The target is a polyprotein from Peronosporaceae, possibly just one domain of it: MTPRLHEFKMDAGTAMAKHLNAFDELVVGIQKLGEPVDEARQLVVLLNSLPAEYELISSIIENAKDITLTEVKEKLLKECERL

The starting binder is a nanobody, numbered sequentially along its chain: DVQLVESGGGLVQAGGSLRLSCAASGFTFSDHSMYWGRQAPGKGREWVSGISADGKKTAYASSVKGRFTISRDNAKNTLYLQMNNLKPEDTALYYCVKKPSDPSSSSSLLGLLFYWGQGTQVTVSS

A model of the two together, with the target as the first chain:
């Protein structure tokens, strides 16, 4: 039986705060194994994990200059409240 | 082809223990970090634990830290998960997980794409 590729994705119906915590735990865990994860890579992974209702804000974030991961998380938390 | 075959799941009472195994083939096992993941009924996939290629570094999700122990035997190409003090919320399909062998310059997290095995079911009754 062959293994299958799967991506880190946000669970349906999950609060954004819970999703961000799961993301942070994964990143810290990978870093503890000696595998550094730069902020640009973290941003790509986080945005790619989001469901379709976040597609517009993800596009805005992707086109923003000099946005930090902290600012991205803040924007995602606000967007979850709006939705 | 990469092959990941999990075993050792079963039905166990709360407070009990199980040891999972994953037989790996189709790649140089000792060159790669390995992970355990799980998927509870009706939930998405969740990272559980990871271990470095040489076995010297480990990491755990907060929900399992102190109860689960990841280990590996590179001579046998086998990954292990010792699960103690099991709880009903640990009920899930448990997967052996490997990152792709992509050698790109940003290879550590290429969109968090991972190879997942077929899984072994762990059911914890109260």
């Amino acid at each position: 039986m062959t293994p299958r590729l799967h991506e880190f994705k946000m669970d349906a119906g999950t609060a954004m705060a819970k999703h961000l915590n799961a993301f942070d735990e994964l990143v810290v865990g990978i870093q503890k194994l000696g595998e550094p994860v730069d902020e640009a890579r973290q941003l790509v992974v986080l945005l790619n994990s989001l469901p379709a209702e976040y597609e517009l804000i993800s596009s805005i974030i992707e086109n923003a200059k000099d946005i930090t991961l902290t600012e991205v998380k803040e924007k995602l938390l606000k967007e979850c409240e709006r939705l | 082809d990469v092959q990941l075959v999990e075993s050792g799941g079963g039905l166990v009472q709360a407070g009990g223990s199980l040891r999972l195994s994953c037989a790996a083939s189709g790649f140089t096992f000792s060159d790669h970090s390995m992970y355990w993941g799980r998927q509870a009924p009706g939930k998405g996939r969740e990272w559980v634990s990871g271990i470095s290629a040489d076995g010297k570094k480990t990491a755990y999700a907060s929900s399992v830290k102190g109860r689960f122990t990841i280990s590996r035997d590179n001579a046998k190409n086998t990954l292990y998960l010792q699960m103690n003090n099991l709880k009903p919320e640990d009920t899930a399909l448990y997967y052996c997980v490997k990152k792709p062998s992509d050698p790109s310059s940003s290879s550590s997290l290429l969109g968090l794409l991972f190879y997942w095995g077929q899984g072994t079911q762990v059911t914890v009754s109260s």

Every structure and every shift in binding here comes from a computer model judging predicted interfaces, not from measurement.

## Round 1

We begin with p.Ser33Asn/p.Leu113Asn. In the binder's CDR1, Ser33 hydrogen-bonds to target Glu35; in CDR3, Leu113 rests against target Glu7. The pair seems inconsequential for predicted binding, so the starting design remains our best, the incumbent. Asn33 keeps the hydrogen bond and reaches target Leu33, while Asn113 touches target Leu5 and Glu7. Both sites apparently tolerate an amide.

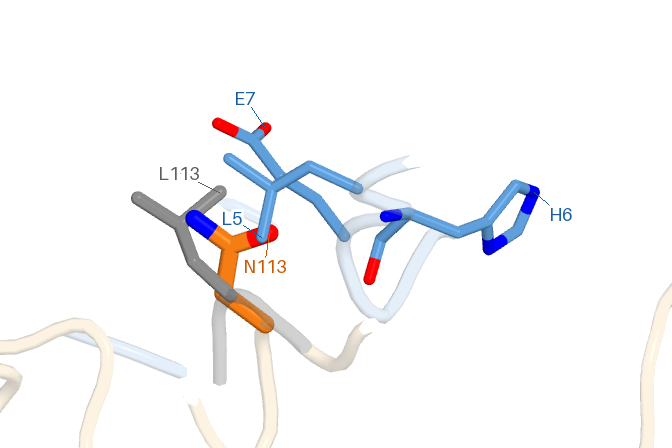
Here p.Leu113Asn sits by target Leu5, His6 and Glu7, with old side chain gray, new orange and target blue. These views use one predicted model apiece and draw its polar contacts as dashes; the text counts only contacts that most of the models share.

## Round 2

In p.Lys57Glu/p.Leu112Val, CDR2's Lys57 starts against target Leu33, and CDR3's Leu112 against target Phe8, Leu26 and Val45. These changes leave a weaker predicted binder, and we drop them. No reliable pose emerges. Valine may underfill the hydrophobic patch, but the charge reversal could also be responsible.

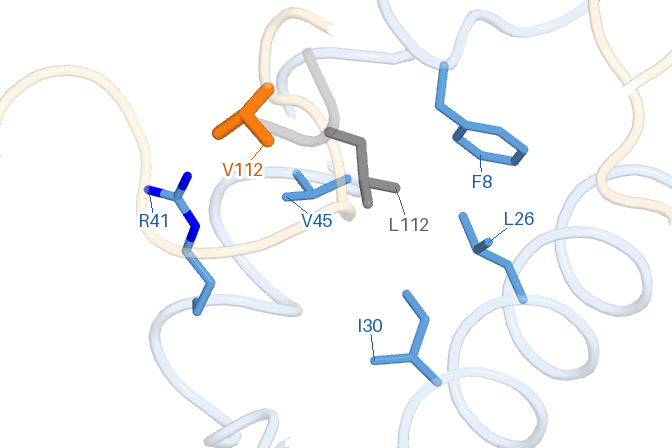
The change p.Leu112Val near target Phe8, Leu26 and Val45.

## Round 3

Next is p.Leu109Arg/p.Leu112Phe/p.Leu113Tyr, all in CDR3. Leu109 touches target Arg41, Leu112 the hydrophobic patch, and Leu113 target Glu7. Following these changes, the binder is predicted to bind far more tightly, and becomes the incumbent.

Phe112 spreads across target Leu26, Ile30, Val37, Arg41 and Val45, and pairs backbones with Phe8. Tyr113 lies on target Leu5 and hydrogen-bonds to Glu7. Arg109 makes little contact, but binder Leu110 now engages target Arg41, Val44 and Asn48. Fuller packing is a plausible cause, though no single change can claim the credit.

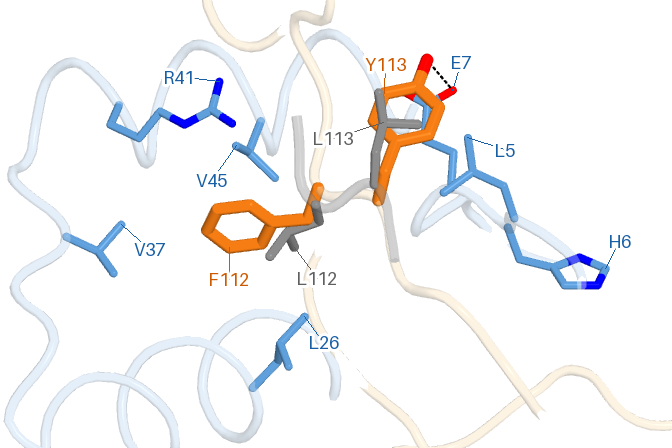
The changes p.Leu112Phe/p.Leu113Tyr among target Leu5, Glu7, Leu26, Val37 and Val45.

## Round 4

With p.Tyr35Ile/p.Tyr113Phe, we alter two tyrosines: CDR1's Tyr35, which touches target Leu33 and hydrogen-bonds to Glu35, and Tyr113, bonded to target Glu7. The variant is expected to lose much affinity and is discarded. Its pose is uncertain. Both hydroxyls are gone, but so is the ring at 35, which may matter more.

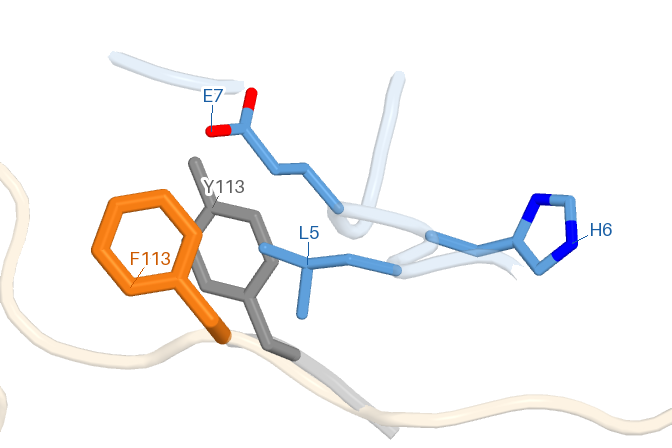
The change p.Tyr113Phe beside target Leu5, His6 and Glu7.

## Round 5

Consider p.Tyr113Asp/p.Phe114Thr. Tyr113 covers target Leu5 and Glu7; its CDR3 neighbor Phe114 pairs backbones with target His6 and contacts Leu26. In the model, this seems strongly unfavorable, so the incumbent stays. There is no dependable pose, but aspartate might repel target Glu7, and threonine offers less hydrophobic surface.

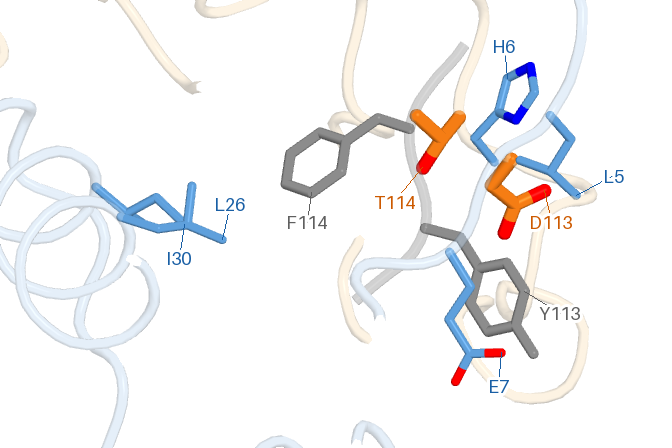
The changes p.Tyr113Asp/p.Phe114Thr, overlaid on the earlier pose, near target Glu7 and Leu26.

## Round 6

Now take p.Lys57His/p.Pro100Glu. Lys57 leans on target Leu33, while CDR3's Pro100 grazes target Leu5. The pair leaves a much weaker predicted binder and is set aside. The model cannot place it convincingly. Perhaps lysine's long chain matters at 57, or an acid is unwelcome at 100.

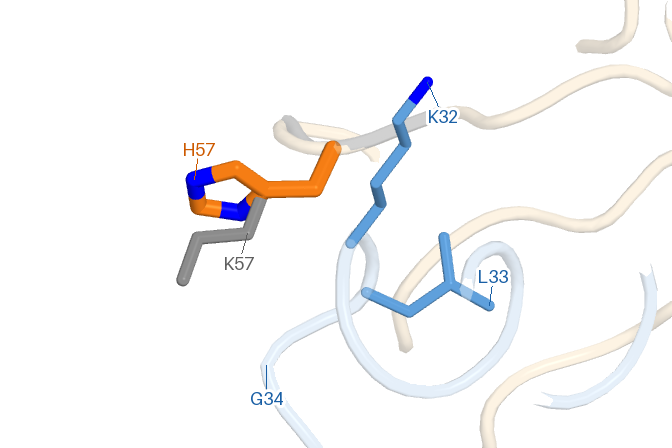
The change p.Lys57His, overlaid on the earlier pose, by target Lys32 and Leu33.

## Round 7

In p.Tyr35Asn/p.Thr58Asn, Tyr35 starts against target Leu33 and Glu35, and CDR2's Thr58 only brushes target Lys32 and Leu33. Following these changes, predicted binding is far looser, so neither is kept. No clear pose results. Since Thr58 contributes little contact, suspicion falls on losing the tyrosine.

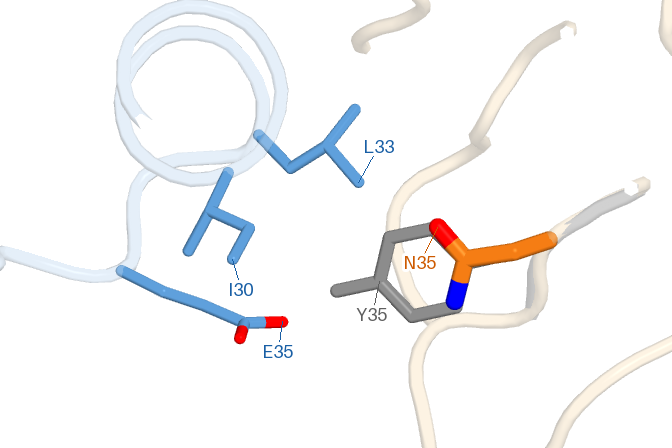
The change p.Tyr35Asn, overlaid on the earlier pose, by target Ile30, Leu33 and Glu35.

## Round 8

Here we have p.Ser33Thr/p.Leu110Trp/p.Phe114Tyr. Ser33 bonds to target Glu35, Leu110 meets target Arg41, Val44 and Asn48, and Phe114 touches target His6 and Leu26. The variant is predicted to lose considerable affinity and is dropped. Without a trustworthy pose, we can only guess: tryptophan may crowd the loop, or the new hydroxyl may suit target Leu26 poorly.

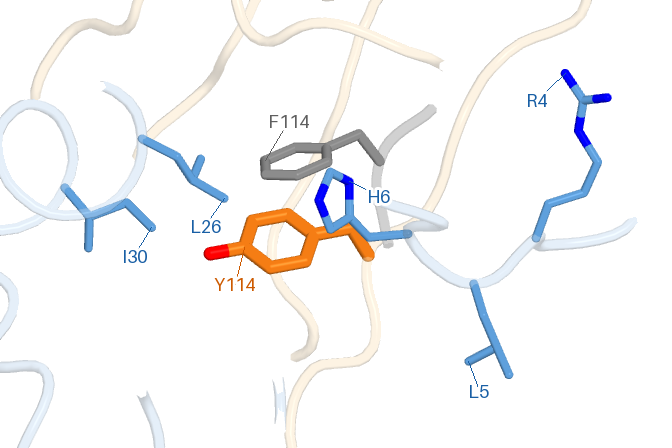
The change p.Phe114Tyr near target His6, Leu26 and Ile30.

## Round 9

We turn to p.Gly50Ser/p.Phe112Trp. CDR2's Gly50 skims target Leu33, and Phe112 occupies the hydrophobic patch around target Ile30 and Val45. This seems highly unfavorable to modelled binding, and the incumbent stands. The pose is unresolved. Both replacements add bulk, possibly where there is no room.

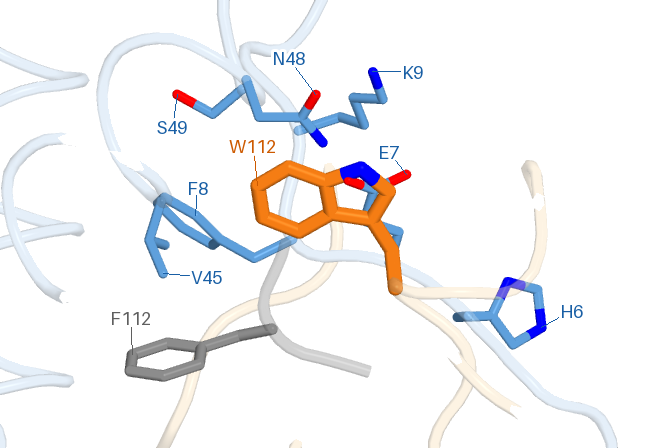
The change p.Phe112Trp, overlaid on the earlier pose, near target Phe8, Val45 and Asn48.

## Round 10

Next comes p.Ser33His/p.Ser52Asn. Ser33 hydrogen-bonds to target Glu35, while CDR2's Ser52 hardly reaches target Leu33. The pair leaves a stronger predicted binder, our new incumbent. The hydrogen bond disappears, but His33 and Asn52 both settle against target Leu33. Covering that leucine may outweigh the lost bond.

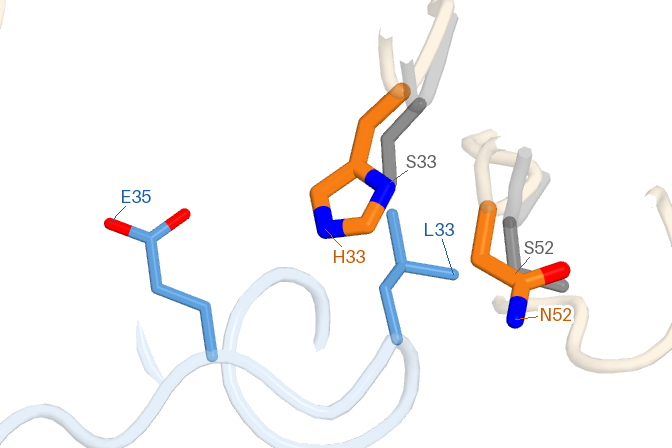
The changes p.Ser33His/p.Ser52Asn beside target Leu33 and Glu35.

## Round 11

In p.Pro100Lys/p.Leu110Ser, Pro100 starts at the edge of target Leu5, and Leu110 against target Val44 and Asn48. Following these changes, the binder is expected to bind more tightly, and we carry both forward.

Lys100 rests on target Leu5, and Ser110 makes a backbone hydrogen bond to target Arg41. Binder Tyr35 and Lys99 gain target Ile30, although Phe112 loses target Leu26 and Asp102 approaches the like-charged target Glu35. The loop seems to resettle, perhaps helped by removing the rigid proline.

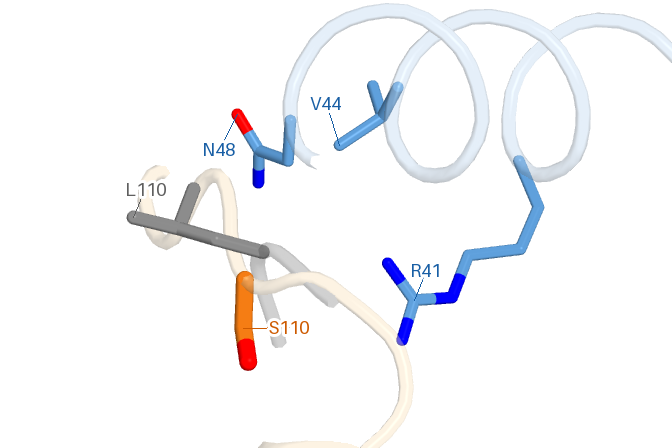
The change p.Leu110Ser near target Arg41, Val44 and Asn48.

## Round 12

Now we test p.Lys99Arg/p.Tyr115Arg in CDR3. Lys99 touches target Ile30 and forms a salt bridge with Glu35; Tyr115 lies across target Pro3 and Leu5. The variant is predicted to lose much affinity and is not kept. Arg99 retains the bridge but loses Ile30 and nears target Arg41, while Arg115 loses Pro3. Repulsion and thinner packing may both contribute.

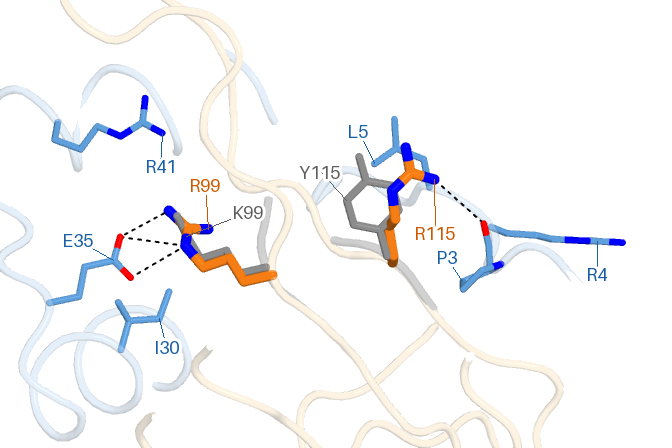
The changes p.Lys99Arg/p.Tyr115Arg with target Pro3, Leu5, Glu35 and Arg41.

## Round 13

With p.Tyr35His/p.Tyr113Ala/p.Phe114Leu, three aromatics change. Tyr35 now contacts target Ile30 and Leu33, Tyr113 target Leu5 and Glu7, and Phe114 target His6 and Leu26. This seems very unfavorable to predicted binding, so we discard it. His35 makes only glancing contact, Ala113 loses Glu7, and Leu114 keeps the backbone bond but misses Leu26. The smaller side chains probably leave gaps.

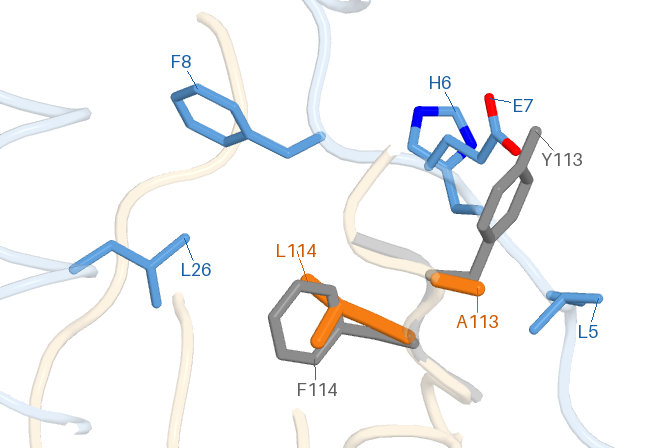
The changes p.Tyr113Ala/p.Phe114Leu near target Leu5, Glu7 and Leu26.

## Round 14

Take p.Arg109Tyr/p.Phe114Leu. In the incumbent, Arg109 has a salt bridge to target Glu62 and a backbone hydrogen bond to Asn48; Phe114 touches target His6 and Leu26. The pair leaves a far weaker predicted binder and is dropped. No pose is convincing. Losing either the charge pair or the ring at 114 could explain it.

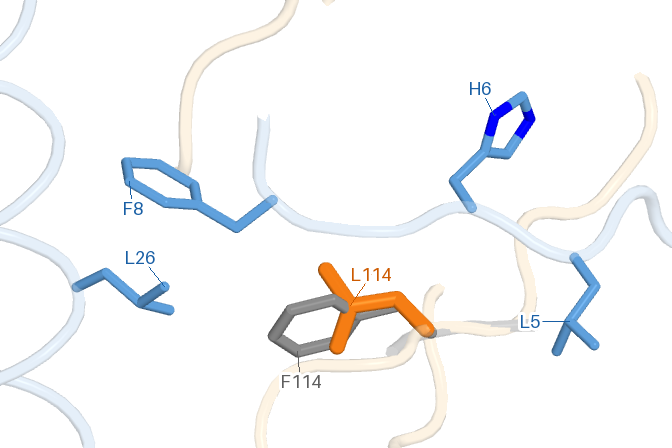
The change p.Phe114Leu beside target His6, Phe8 and Leu26.

## Round 15

In p.Ser110Leu/p.Tyr115Arg, Ser110 starts with its backbone bond to target Arg41, and Tyr115 on target Pro3 and Leu5. Following these changes, modelled binding is much looser, and the incumbent remains. Leu110 trades that bond for target Val44, Arg115 finds no lasting partner, and binder Asp102 loses a salt bridge to Arg41. Two separate anchors seem to slip.

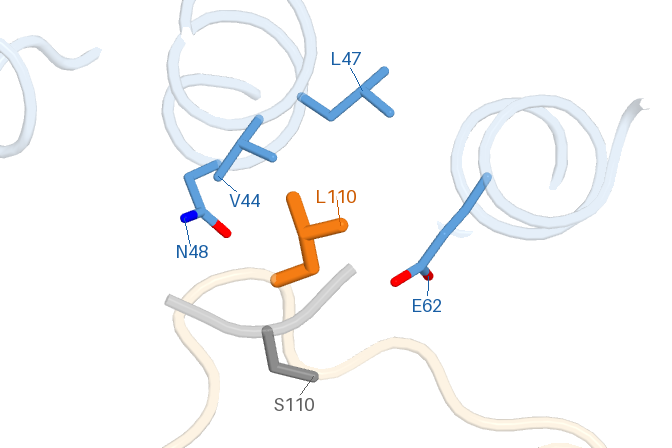
The change p.Ser110Leu, old binder overlaid on the new pose, near target Val44 and Asn48.

## Round 16

Next is p.Asn52Ser/p.Tyr113Leu. Asn52 touches target Leu33, and Tyr113 covers target Leu5 and hydrogen-bonds to Glu7. The variant is expected to keep about the same affinity, so the incumbent stays. Ser52 scarcely meets Leu33, but Leu113 still contacts Leu5 and Glu7, and binder Gly111 gains a backbone bond to Glu7. Neither Asn52 nor the tyrosine's hydrogen bond appears essential.

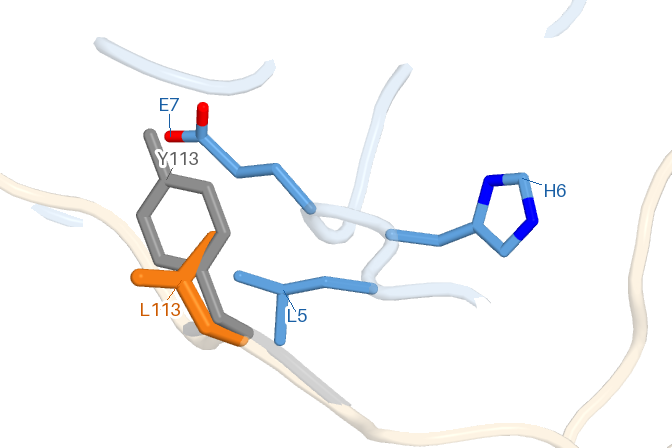
The change p.Tyr113Leu beside target Leu5, His6 and Glu7.

## Round 17

Consider p.Arg109Ser/p.Phe114Tyr. Arg109 engages target Asn48 and Glu62, and Phe114 target His6 and Leu26. The pair seems sharply unfavorable to predicted binding and is set aside. The pose is unreliable. Serine cannot form the salt bridge, and tyrosine may bring a hydroxyl into hydrophobic surroundings.

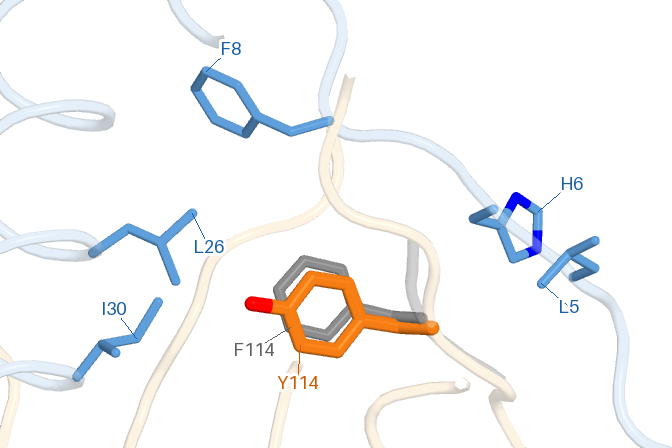
The change p.Phe114Tyr near target Phe8, Leu26 and Ile30.

## Round 18

Now comes p.Ser110Phe/p.Tyr115Arg. Ser110 bonds to target Arg41, and Tyr115 covers target Pro3 and Leu5. These changes leave a much weaker predicted binder, so we keep neither. No firm pose appears. Arg115 recurs in losing variants, suggesting the ring matters, though bulk at 110 may also hurt.

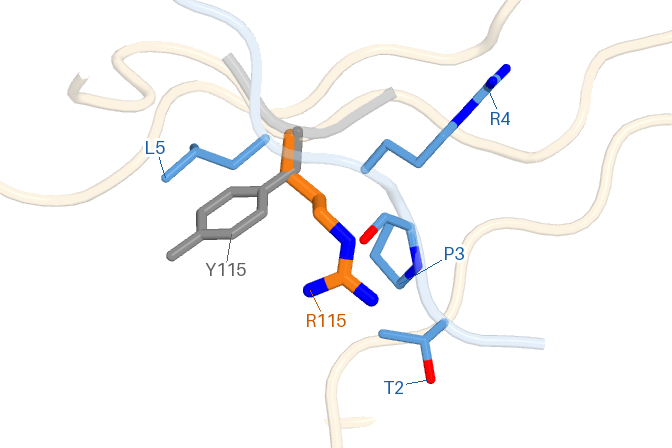
The change p.Tyr115Arg, overlaid on the earlier pose, by target Pro3, Arg4 and Leu5.

## Round 19

In p.Asn52Lys/p.Gly111Trp, Asn52 starts against target Leu33, and CDR3's Gly111 has a backbone bond to target Arg41. Following these changes, predicted binding is far looser, and the incumbent stands. Lys52 only skims Leu33. Trp111 touches target Glu35, Val37 and Arg41, but the backbone bond goes, as do binder Asp102's bridge to Arg41 and Lys99's contact with target Ile30. The large ring probably displaces the loop.

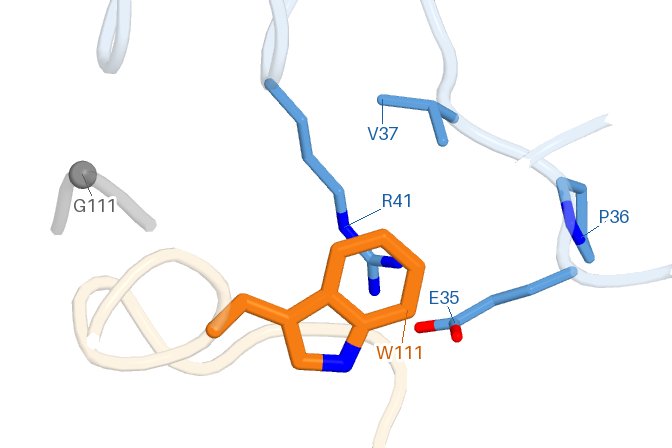
The change p.Gly111Trp, old binder overlaid on the new pose, near target Glu35, Val37 and Arg41.

## What the target wants

The best design combines the changes from rounds 3, 10 and 11, and is predicted to bind far better than the start: DVQLVESGGGLVQAGGSLRLSCAASGFTFSDHHMYWGRQAPGKGREWVSGINADGKKTAYASSVKGRFTISRDNAKNTLYLQMNNLKPEDTALYYCVKKKSDPSSSSSRSGFYFYWGQGTQVTVSS

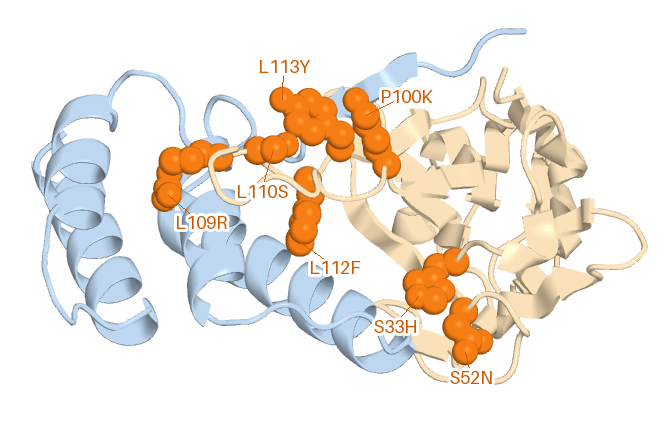
The final complex, with target pale blue, binder pale orange and changed side chains as orange spheres.

The predictions favor a binder whose Phe112, Phe114 and framework Trp116 pair backbones with target Phe8, His6 and Arg4. They favor phenylalanine at 112 and 114 for the hydrophobic patch, and tyrosine at 115 over target Pro3 and Leu5. Position 113 is more forgiving, accepting tyrosine, leucine or, early on, asparagine.

On the target's helix, binder Trp47 covers Glu25, Leu26 and Gly29, while binder His33, Tyr35 and Lys57 surround target Leu33. Binder Lys99, Asp102 and Arg109 supply opposite charges for target Glu35, Arg41 and Glu62. Lys100 by target Leu5 is favored together with small residues at 110 and 111, whose backbones bond to target Arg41.

The predictions argue against replacing binder Tyr35, Lys57, Phe114 or Tyr115, against an acid at 113, and against tryptophan at 110 through 112. Because every round combines changes, these preferences remain inferences.